Biochemist: The target is a DinB-like domain-containing protein from Bacillales, and the binder is a 124-residue nanobody.

Target sequence: MKINNQARESLFVEVEHLTNEELNKKPSENEWSIKQVLEHLYLMEGAIAKTIQYQLSAGEDSVVGDKPIELSVNRSTKVQAPDFANPSDDFATLDELKEKLSQTHEALSAIAYNTPSDILRSKSYPHPVFGDMNLSQWIPFTAYHEMRHTEQIKEVKEKLGFN

Starting nanobody: QVQLVESGGGLVQAGGSLRLSCAASGFTGLYLFDAWFRRAPGKEREFVAAIRASDGSTYYTDSVKGRFTISRDHAKNTVSLQMNSLRPEDTAVYYCARVVRRRRGSRPEYIDYWGQGTRVTVSA

Folding the sequences together gives this model.
């Protein structure tokens, strides 16, 4: 979880000074607001935590080689968000978003703390770009995904003229 | 200016072999990975193979493991993908990529560079 916590710290640095109005402003009709990026992040982290839990309880053993998950910080691994991770157009406050992000972060942390590494590596789940990834790599993958979206947030701030 | 140029694509029958090559020029300093990605018709770009610059560790998507080999020629600043036992599902445009880590201020920034791609067609 070390890299995941560093990614979360960097994420909050970029948004903690913004007003709720700034968070919810879209740069264009076709682009997410910062609120929508943050919602996508907690929806994805929550879904990853649930997927790991399901594979641990019901998944078949599957040992796969490591994938270069650090590549997921770049645009080359970008895929369309699945339906459950599409953010809404609803207004949200920073406090609401931080609470949701903290809940999903704690869920993922509990898995990492309570599950032996060997057990996580004995099962896998497919990624659309990398193919089958062992469950141990899905945890730091969430961090690299968050880092990419932190860069997206910086781009949105630049477009809208925020600091 | 930095550039990646792929070569070696073409038409080949199933079971055949091709060797892709990627020439890197204009790069200075350290980098993290050289990698190959591919995009099949109507599909998203997917990871194929990578080699880590620091220790030469190799990574493969599961469907190519044992058939494809990524390697580096440090002297020529090229990365190659030897593709054996080719199957029709390997048909795609193959892209070379290099990933660089830079510091901008106190935080890391990752930058990926791409070639234009080389087409590989595997006929039944």
């Amino acid at each position: 979880m070390k890299i995941n916590n560093q990614a979360r710290e960097s994420l909050f640095v970029e948004v903690e000074h913004l007003t709720n109005e700034e968070l919810n402003k879209k740069p264009s009709e076709n682009e997410w607001s910062i609120k929508q990026v943050l919602e996508h992040l907690y929806l994805m982290e929550g879904a990853i935590a649930k997927t790991i839990q399901y594979q641990l309880s019901a998944g078949e053993d599957s040992v796969v080689g490591d994938k270069p998950i650090e590549l997921s910080v770049n645009r080359s691994t970008k895929v369309q968000a699945p339906d459950f991770a599409n953010p809404s157009d609803d207004f949200a406050t920073l406090d609401e978003l931080k609470e949701k992000l903290s809940q999903t972060h704690e869920a993922l942390s509990a898995i990492a703390y309570n599950t032996p590494s060997d057990i996580l590596r004995s099962k896998s789940y497919p990624h659309p770009v990398f193919g089958d990834m062992n469950l141990s790599q899905w945890i730091p993958f969430t961090a690299y995904h968050e880092m990419r979206h932190t860069e997206q947030i910086k781009e949105v701030k630049e477009k809208l003229g925020f600091n | 200016q930095v550039q990646l140029v792929e070569s070696g694509g073409g038409l080949v029958q199933a079971g055949g072999s091709l060797r892709l090559s990627c020439a890197a020029s204009g790069f200075t300093g350290l980098y993290l990975f050289d990698a190959w990605f591919r995009r099949a018709p109507g599909k998203e770009r997917e990871f194929v193979a990578a080699i880590r610059a620091s220790d030469g560790s190799t990574y493969y998507t599961d469907s190519v493991k044992g058939r494809f080999t990524i390697s580096r020629d440090h002297a020529k600043n090229t990365v190659s993908l030897q593709m054996n036992s080719l199957r029709p599902e390997d048909t795609a445009v193959y892209y070379c990529a290099r990933v660089v880590r830079r510091r901008r201020g106190s935080r890391p920034e990752y930058i990926d560079y791409w070639g234009q791609g080389t087409r590989v067609t595997v006929s039944a």

Where is the site?

Structural biologist: It centres on the target's stretch from Val64 to Thr77, mostly loop but helical at Glu70, Leu71 and Val73. It also includes loop residues Val129 and Phe130, strand residue Asp132, and helical residues from Met147 to Glu158. Numbering is sequential along each chain, with no antibody scheme. Every structure and every effect on binding here is computed, not measured.

Biochemist: Each step is compared with the baseline, the best design so far. Does V99Q weaken or strengthen the grip?

Structural biologist: It is predicted to strengthen it, so V99Q enters the baseline. In CDR3, both valine and glutamine rest against the target's Leu71. Glutamine is longer and can form hydrogen bonds, but the unchanged contact leaves the gain unexplained.

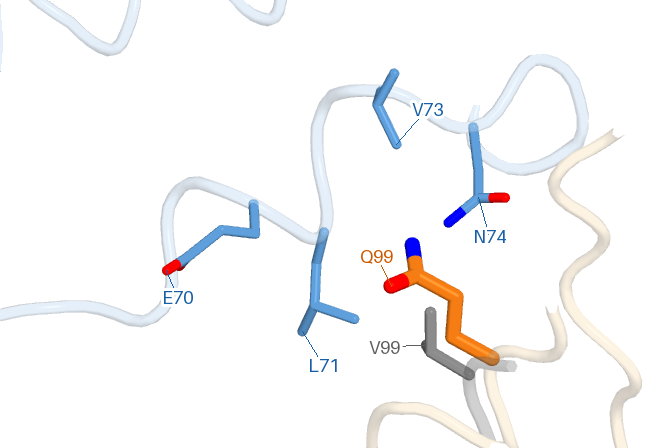
V99Q beside target Glu70, Leu71, Val73 and Asn74, with the old side chain gray, the new one orange and target residues blue. Only one of the repeated predictions is pictured each time, with dashes for its possible hydrogen bonds; some don't hold up in repeat predictions, and the text doesn't count them.

Biochemist: Would F33L tighten or loosen the grip?

Structural biologist: Loosen it, by prediction, so Phe33 stays. This CDR1 ring lies against the target's Pro68, Glu70 and Leu71, whereas leucine reaches only Leu71. A smaller hydrophobic side chain apparently covers too little of the patch.

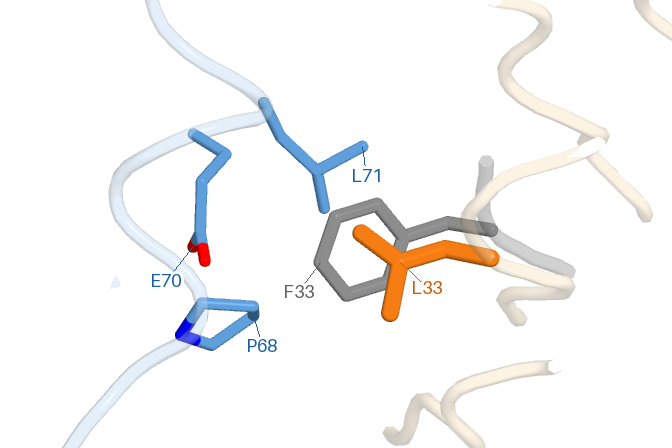
F33L with target Pro68, Glu70 and Leu71.

Biochemist: Is the D112Y variant a stronger or weaker binder than the baseline?

Structural biologist: Far weaker, as modelled, and it is dropped. Asp112 in CDR3 hydrogen-bonds to the target's Asn74 and Ser76. With tyrosine, the nanobody cannot be placed reliably, so its contacts are unknown. The ring may be too bulky here.

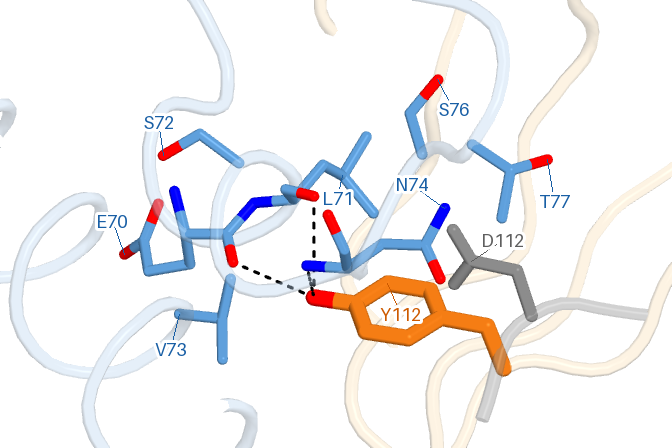
D112Y with target residues including Leu71, Asn74 and Ser76.

Biochemist: How do you rate Y110K?

Structural biologist: Most likely neutral for predicted binding, so Tyr110 stays. This CDR3 tyrosine leans on the target's Val73, while lysine hydrogen-bonds to the backbone of target Glu70. One contact may roughly pay for the other.

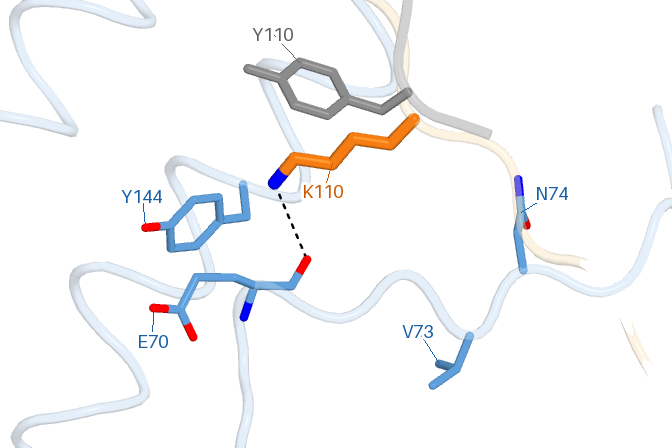
Y110K with target Glu70, Val73, Asn74 and Tyr144.

Biochemist: Is the R107P variant tighter or looser?

Structural biologist: Neither; expected affinity about matches the baseline, which keeps Arg107. This CDR3 arginine forms a salt bridge with target Glu158 but lies against the similarly charged Lys154. Proline instead touches target Ser10 and Met147, while the binder's Glu109 pairs with Lys154 and approaches the target's negative Glu151. Both arrangements mix attraction with repulsion, which may explain the tie.

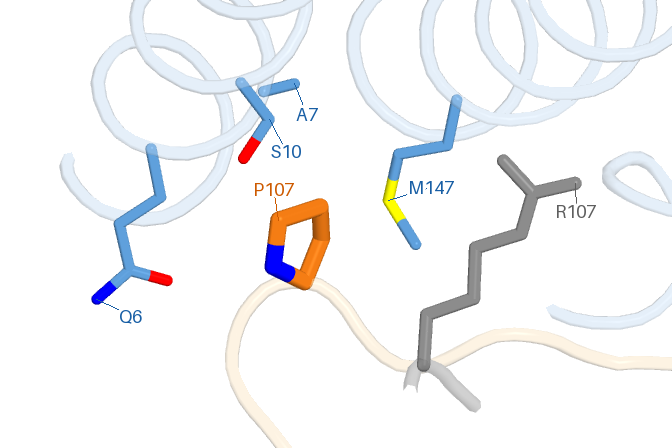
R107P with target Gln6, Ala7, Ser10 and Met147, the old binder overlaid on the new pose.

Biochemist: Does P108I strengthen or weaken the complex?

Structural biologist: It strengthens the modelled complex and is carried forward. Pro108 in CDR3 only grazes the target's Glu151. Isoleucine settles against it and adds a hydrogen bond from its own backbone, plausibly using the amide hydrogen that proline lacks. The binder's Ser106, Arg107 and Asp112 gain contacts with target Lys154, Glu155 and Ser76 respectively, while its Tyr110 and Asp112 lose their packing against target Val73 and Asn74.

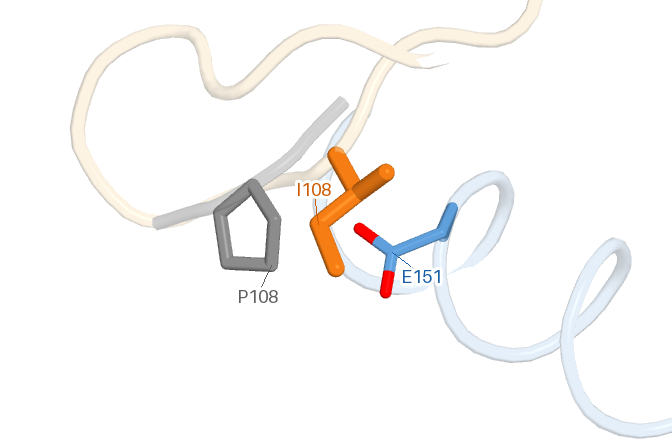
P108I with target Glu151.

Biochemist: Does F33R weaken or strengthen the grip?

Structural biologist: It greatly weakens the predicted grip, so Phe33 remains. No dependable binding arrangement emerges. A flexible, charged side chain is probably a poor replacement for a ring over the target's Pro68 and Leu71, even with acidic Glu70 alongside.

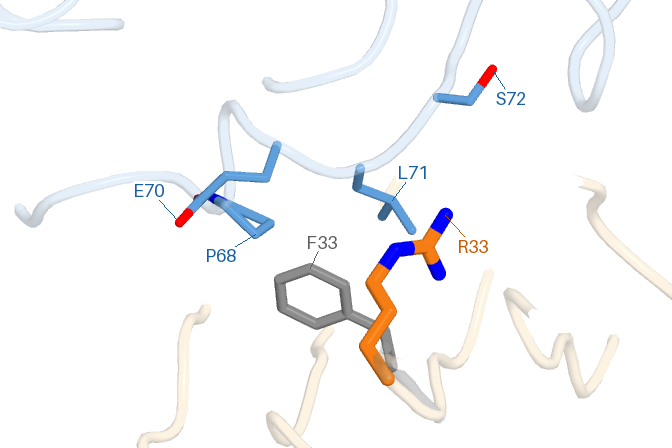
F33R overlaid on the baseline's pose, with target Pro68, Glu70, Leu71 and Ser72.

Biochemist: Would A50V tighten or loosen the hold?

Structural biologist: Loosen it sharply, the prediction says, so Ala50 stays. Its methyl group, in CDR2, meets the target's Pro68. The valine variant has no trustworthy placement, perhaps because there is no room for a branched side chain.

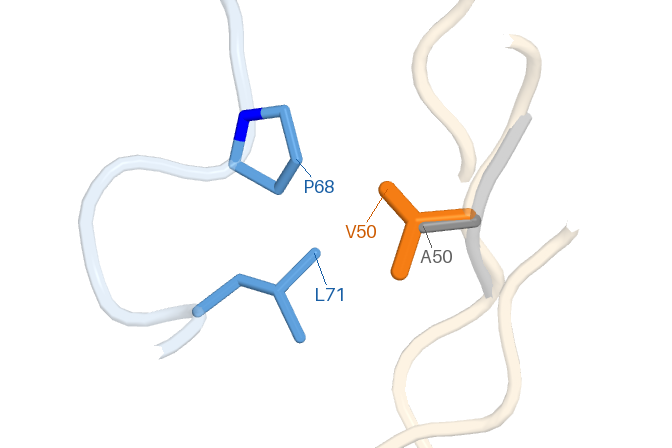
A50V overlaid on the baseline's pose, with target Pro68 and Leu71.

Biochemist: Is the F33P variant stronger or weaker?

Structural biologist: Its computed binding is far weaker, and it is set aside. Where it would sit is uncertain. Proline probably cannot span the target's Pro68, Glu70 and Leu71 as phenylalanine does, and it may also distort CDR1.

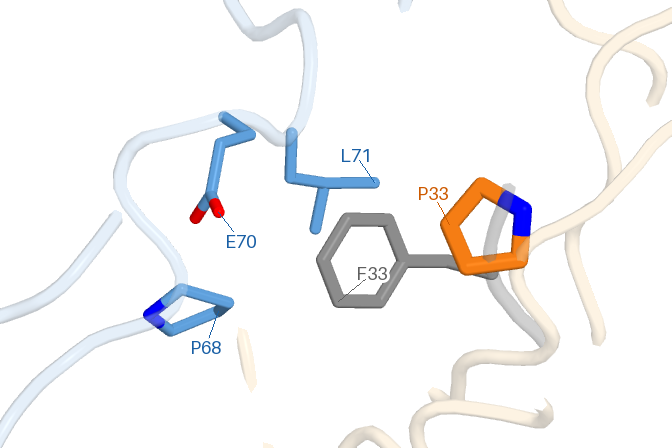
F33P overlaid on the baseline's pose, with target Pro68, Glu70 and Leu71.

Biochemist: How does R52H rate as a substitution?

Structural biologist: Very harmful to predicted binding, so the baseline stands. Arg52 in CDR2 forms a salt bridge with the target's Glu70, and the variant finds no convincing position. Histidine, shorter and mostly uncharged, presumably cannot sustain that pairing.

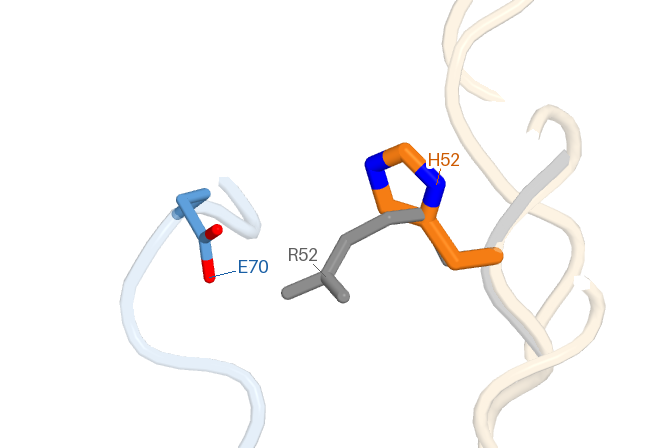
R52H overlaid on the baseline's pose, with target Glu70.

Biochemist: Relative to the baseline, is D112L tighter or looser?

Structural biologist: Tighter, as computed, and it joins the baseline. Aspartate's contacts here centre on target Ser76. Leucine holds Ser76 through its own backbone and nestles against target Asn74, suggesting that a charge is unnecessary. Elsewhere, the binder's Gln99 hydrogen-bonds to the backbone of target Glu70, and its Phe47 and Tyr110 meet target Lys67 and Val73. The hydrogen bonds to target Glu151 and Lys154 and the contact with Glu155 disappear.

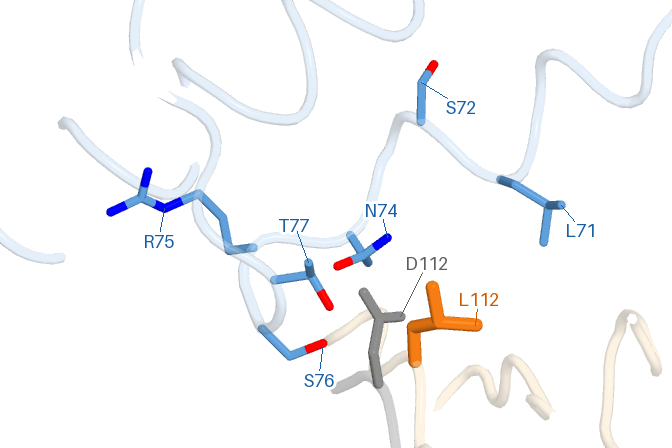
D112L with target residues including Asn74, Arg75 and Ser76.

Biochemist: Does Y59V strengthen or weaken the complex?

Structural biologist: It is expected to weaken it, so Tyr59 stays. This CDR2 ring extends along the target's Asp66, Lys67 and Pro68, while valine touches only Pro68. A new bond between the backbones of binder Tyr110 and target Arg75 apparently fails to compensate.

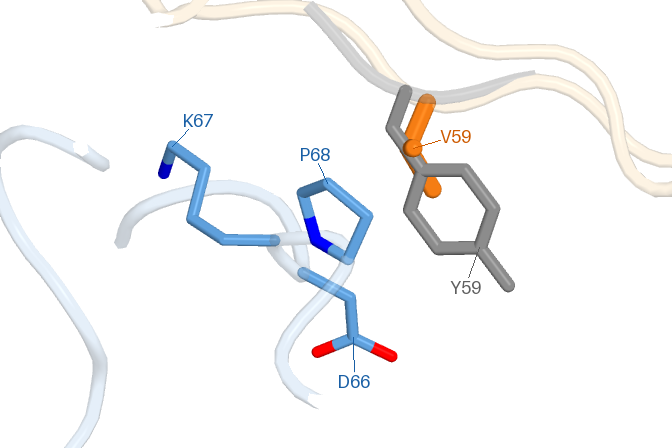
Y59V with target Asp66, Lys67 and Pro68.

Biochemist: Does L112Y weaken or strengthen the grip?

Structural biologist: It weakens the modelled grip severely, so Leu112 stays. Tyrosine touches target Leu71 and Asn74 and hydrogen-bonds to both and to Ser72, and binder Ile108 regains its bond to target Glu151. But leucine's bond to target Ser76 goes, and the binder's Tyr110 and Trp114 lose target Asn74 and Thr77. The contacts alone hardly explain so large a drop, though the ring may displace its neighbours.

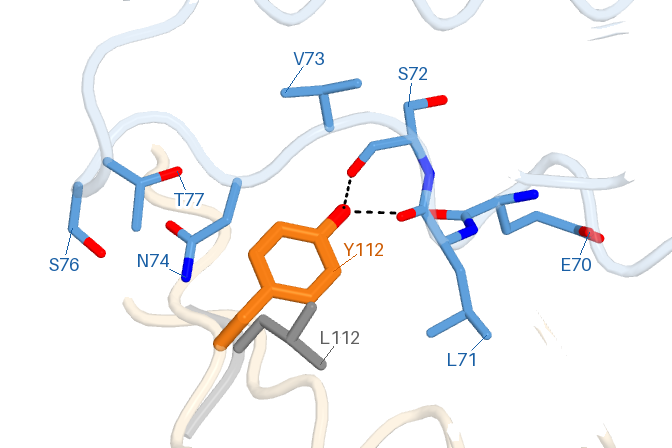
L112Y with target residues including Leu71, Ser72, Asn74 and Thr77.

Biochemist: Would I111P tighten or loosen the hold?

Structural biologist: Loosen it, by prediction, so Ile111 is kept. This CDR3 residue only brushes the target's Asn74 and Ser76, and proline makes no lasting contact. The binder's Gln99, Tyr110 and Trp114 also lose contacts with target Glu70, Asn74 and Thr77, suggesting that proline reshapes the loop.

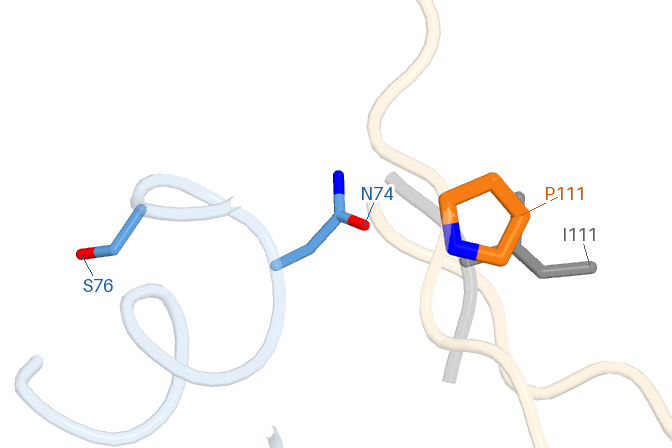
I111P with target Asn74 and Ser76.

Biochemist: Is the R52P variant stronger or weaker than the baseline?

Structural biologist: Far weaker in the prediction, so Arg52 stays. Proline gives up the salt bridge to target Glu70 and has no consistent partner. The binder's Arg107 and Ile108 pick up target Glu155 and Glu151, but as with histidine, losing the charge pair seems costly.

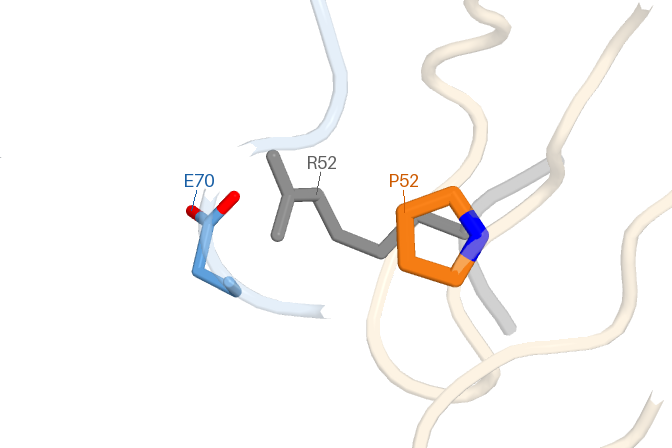
R52P with target Glu70.

Biochemist: Which design ranks highest overall?

Structural biologist: V99Q+P108I+D112L, which is predicted to bind far better than the start and has a confidently modelled interface.

Its sequence: QVQLVESGGGLVQAGGSLRLSCAASGFTGLYLFDAWFRRAPGKEREFVAAIRASDGSTYYTDSVKGRFTISRDHAKNTVSLQMNSLRPEDTAVYYCARQVRRRRGSRIEYILYWGQGTRVTVSA

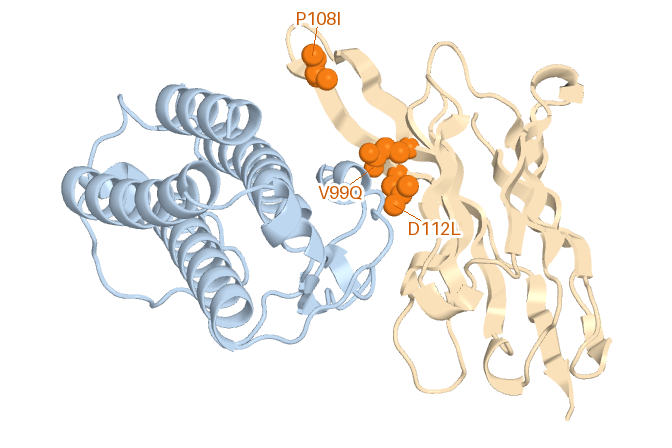
The whole V99Q+P108I+D112L complex, with the target pale blue, the binder pale orange and the substituted side chains as orange spheres.

Biochemist: What does this target want from a binder?

Structural biologist: The predictions favor aromatic cover around the target's Pro68 and Leu71, from the binder's Phe33 and Tyr59, along with a small Ala50 and an Arg52 that pairs with target Glu70. In the framework, Phe37 and Phe47 meet target Val129, and Asp62 pairs with target Lys67, though no substitution tests these.

In CDR3, they favor glutamine at 99, which in the best design hydrogen-bonds to target Glu70 and Asn74, isoleucine over proline at 108, and leucine at 112. Proline at 107 and lysine at 110 are tolerated without gain. They argue against leucine or arginine at 33, valine at 50 or 59, histidine at 52, tyrosine at 112, and proline at 33, 52 or 111.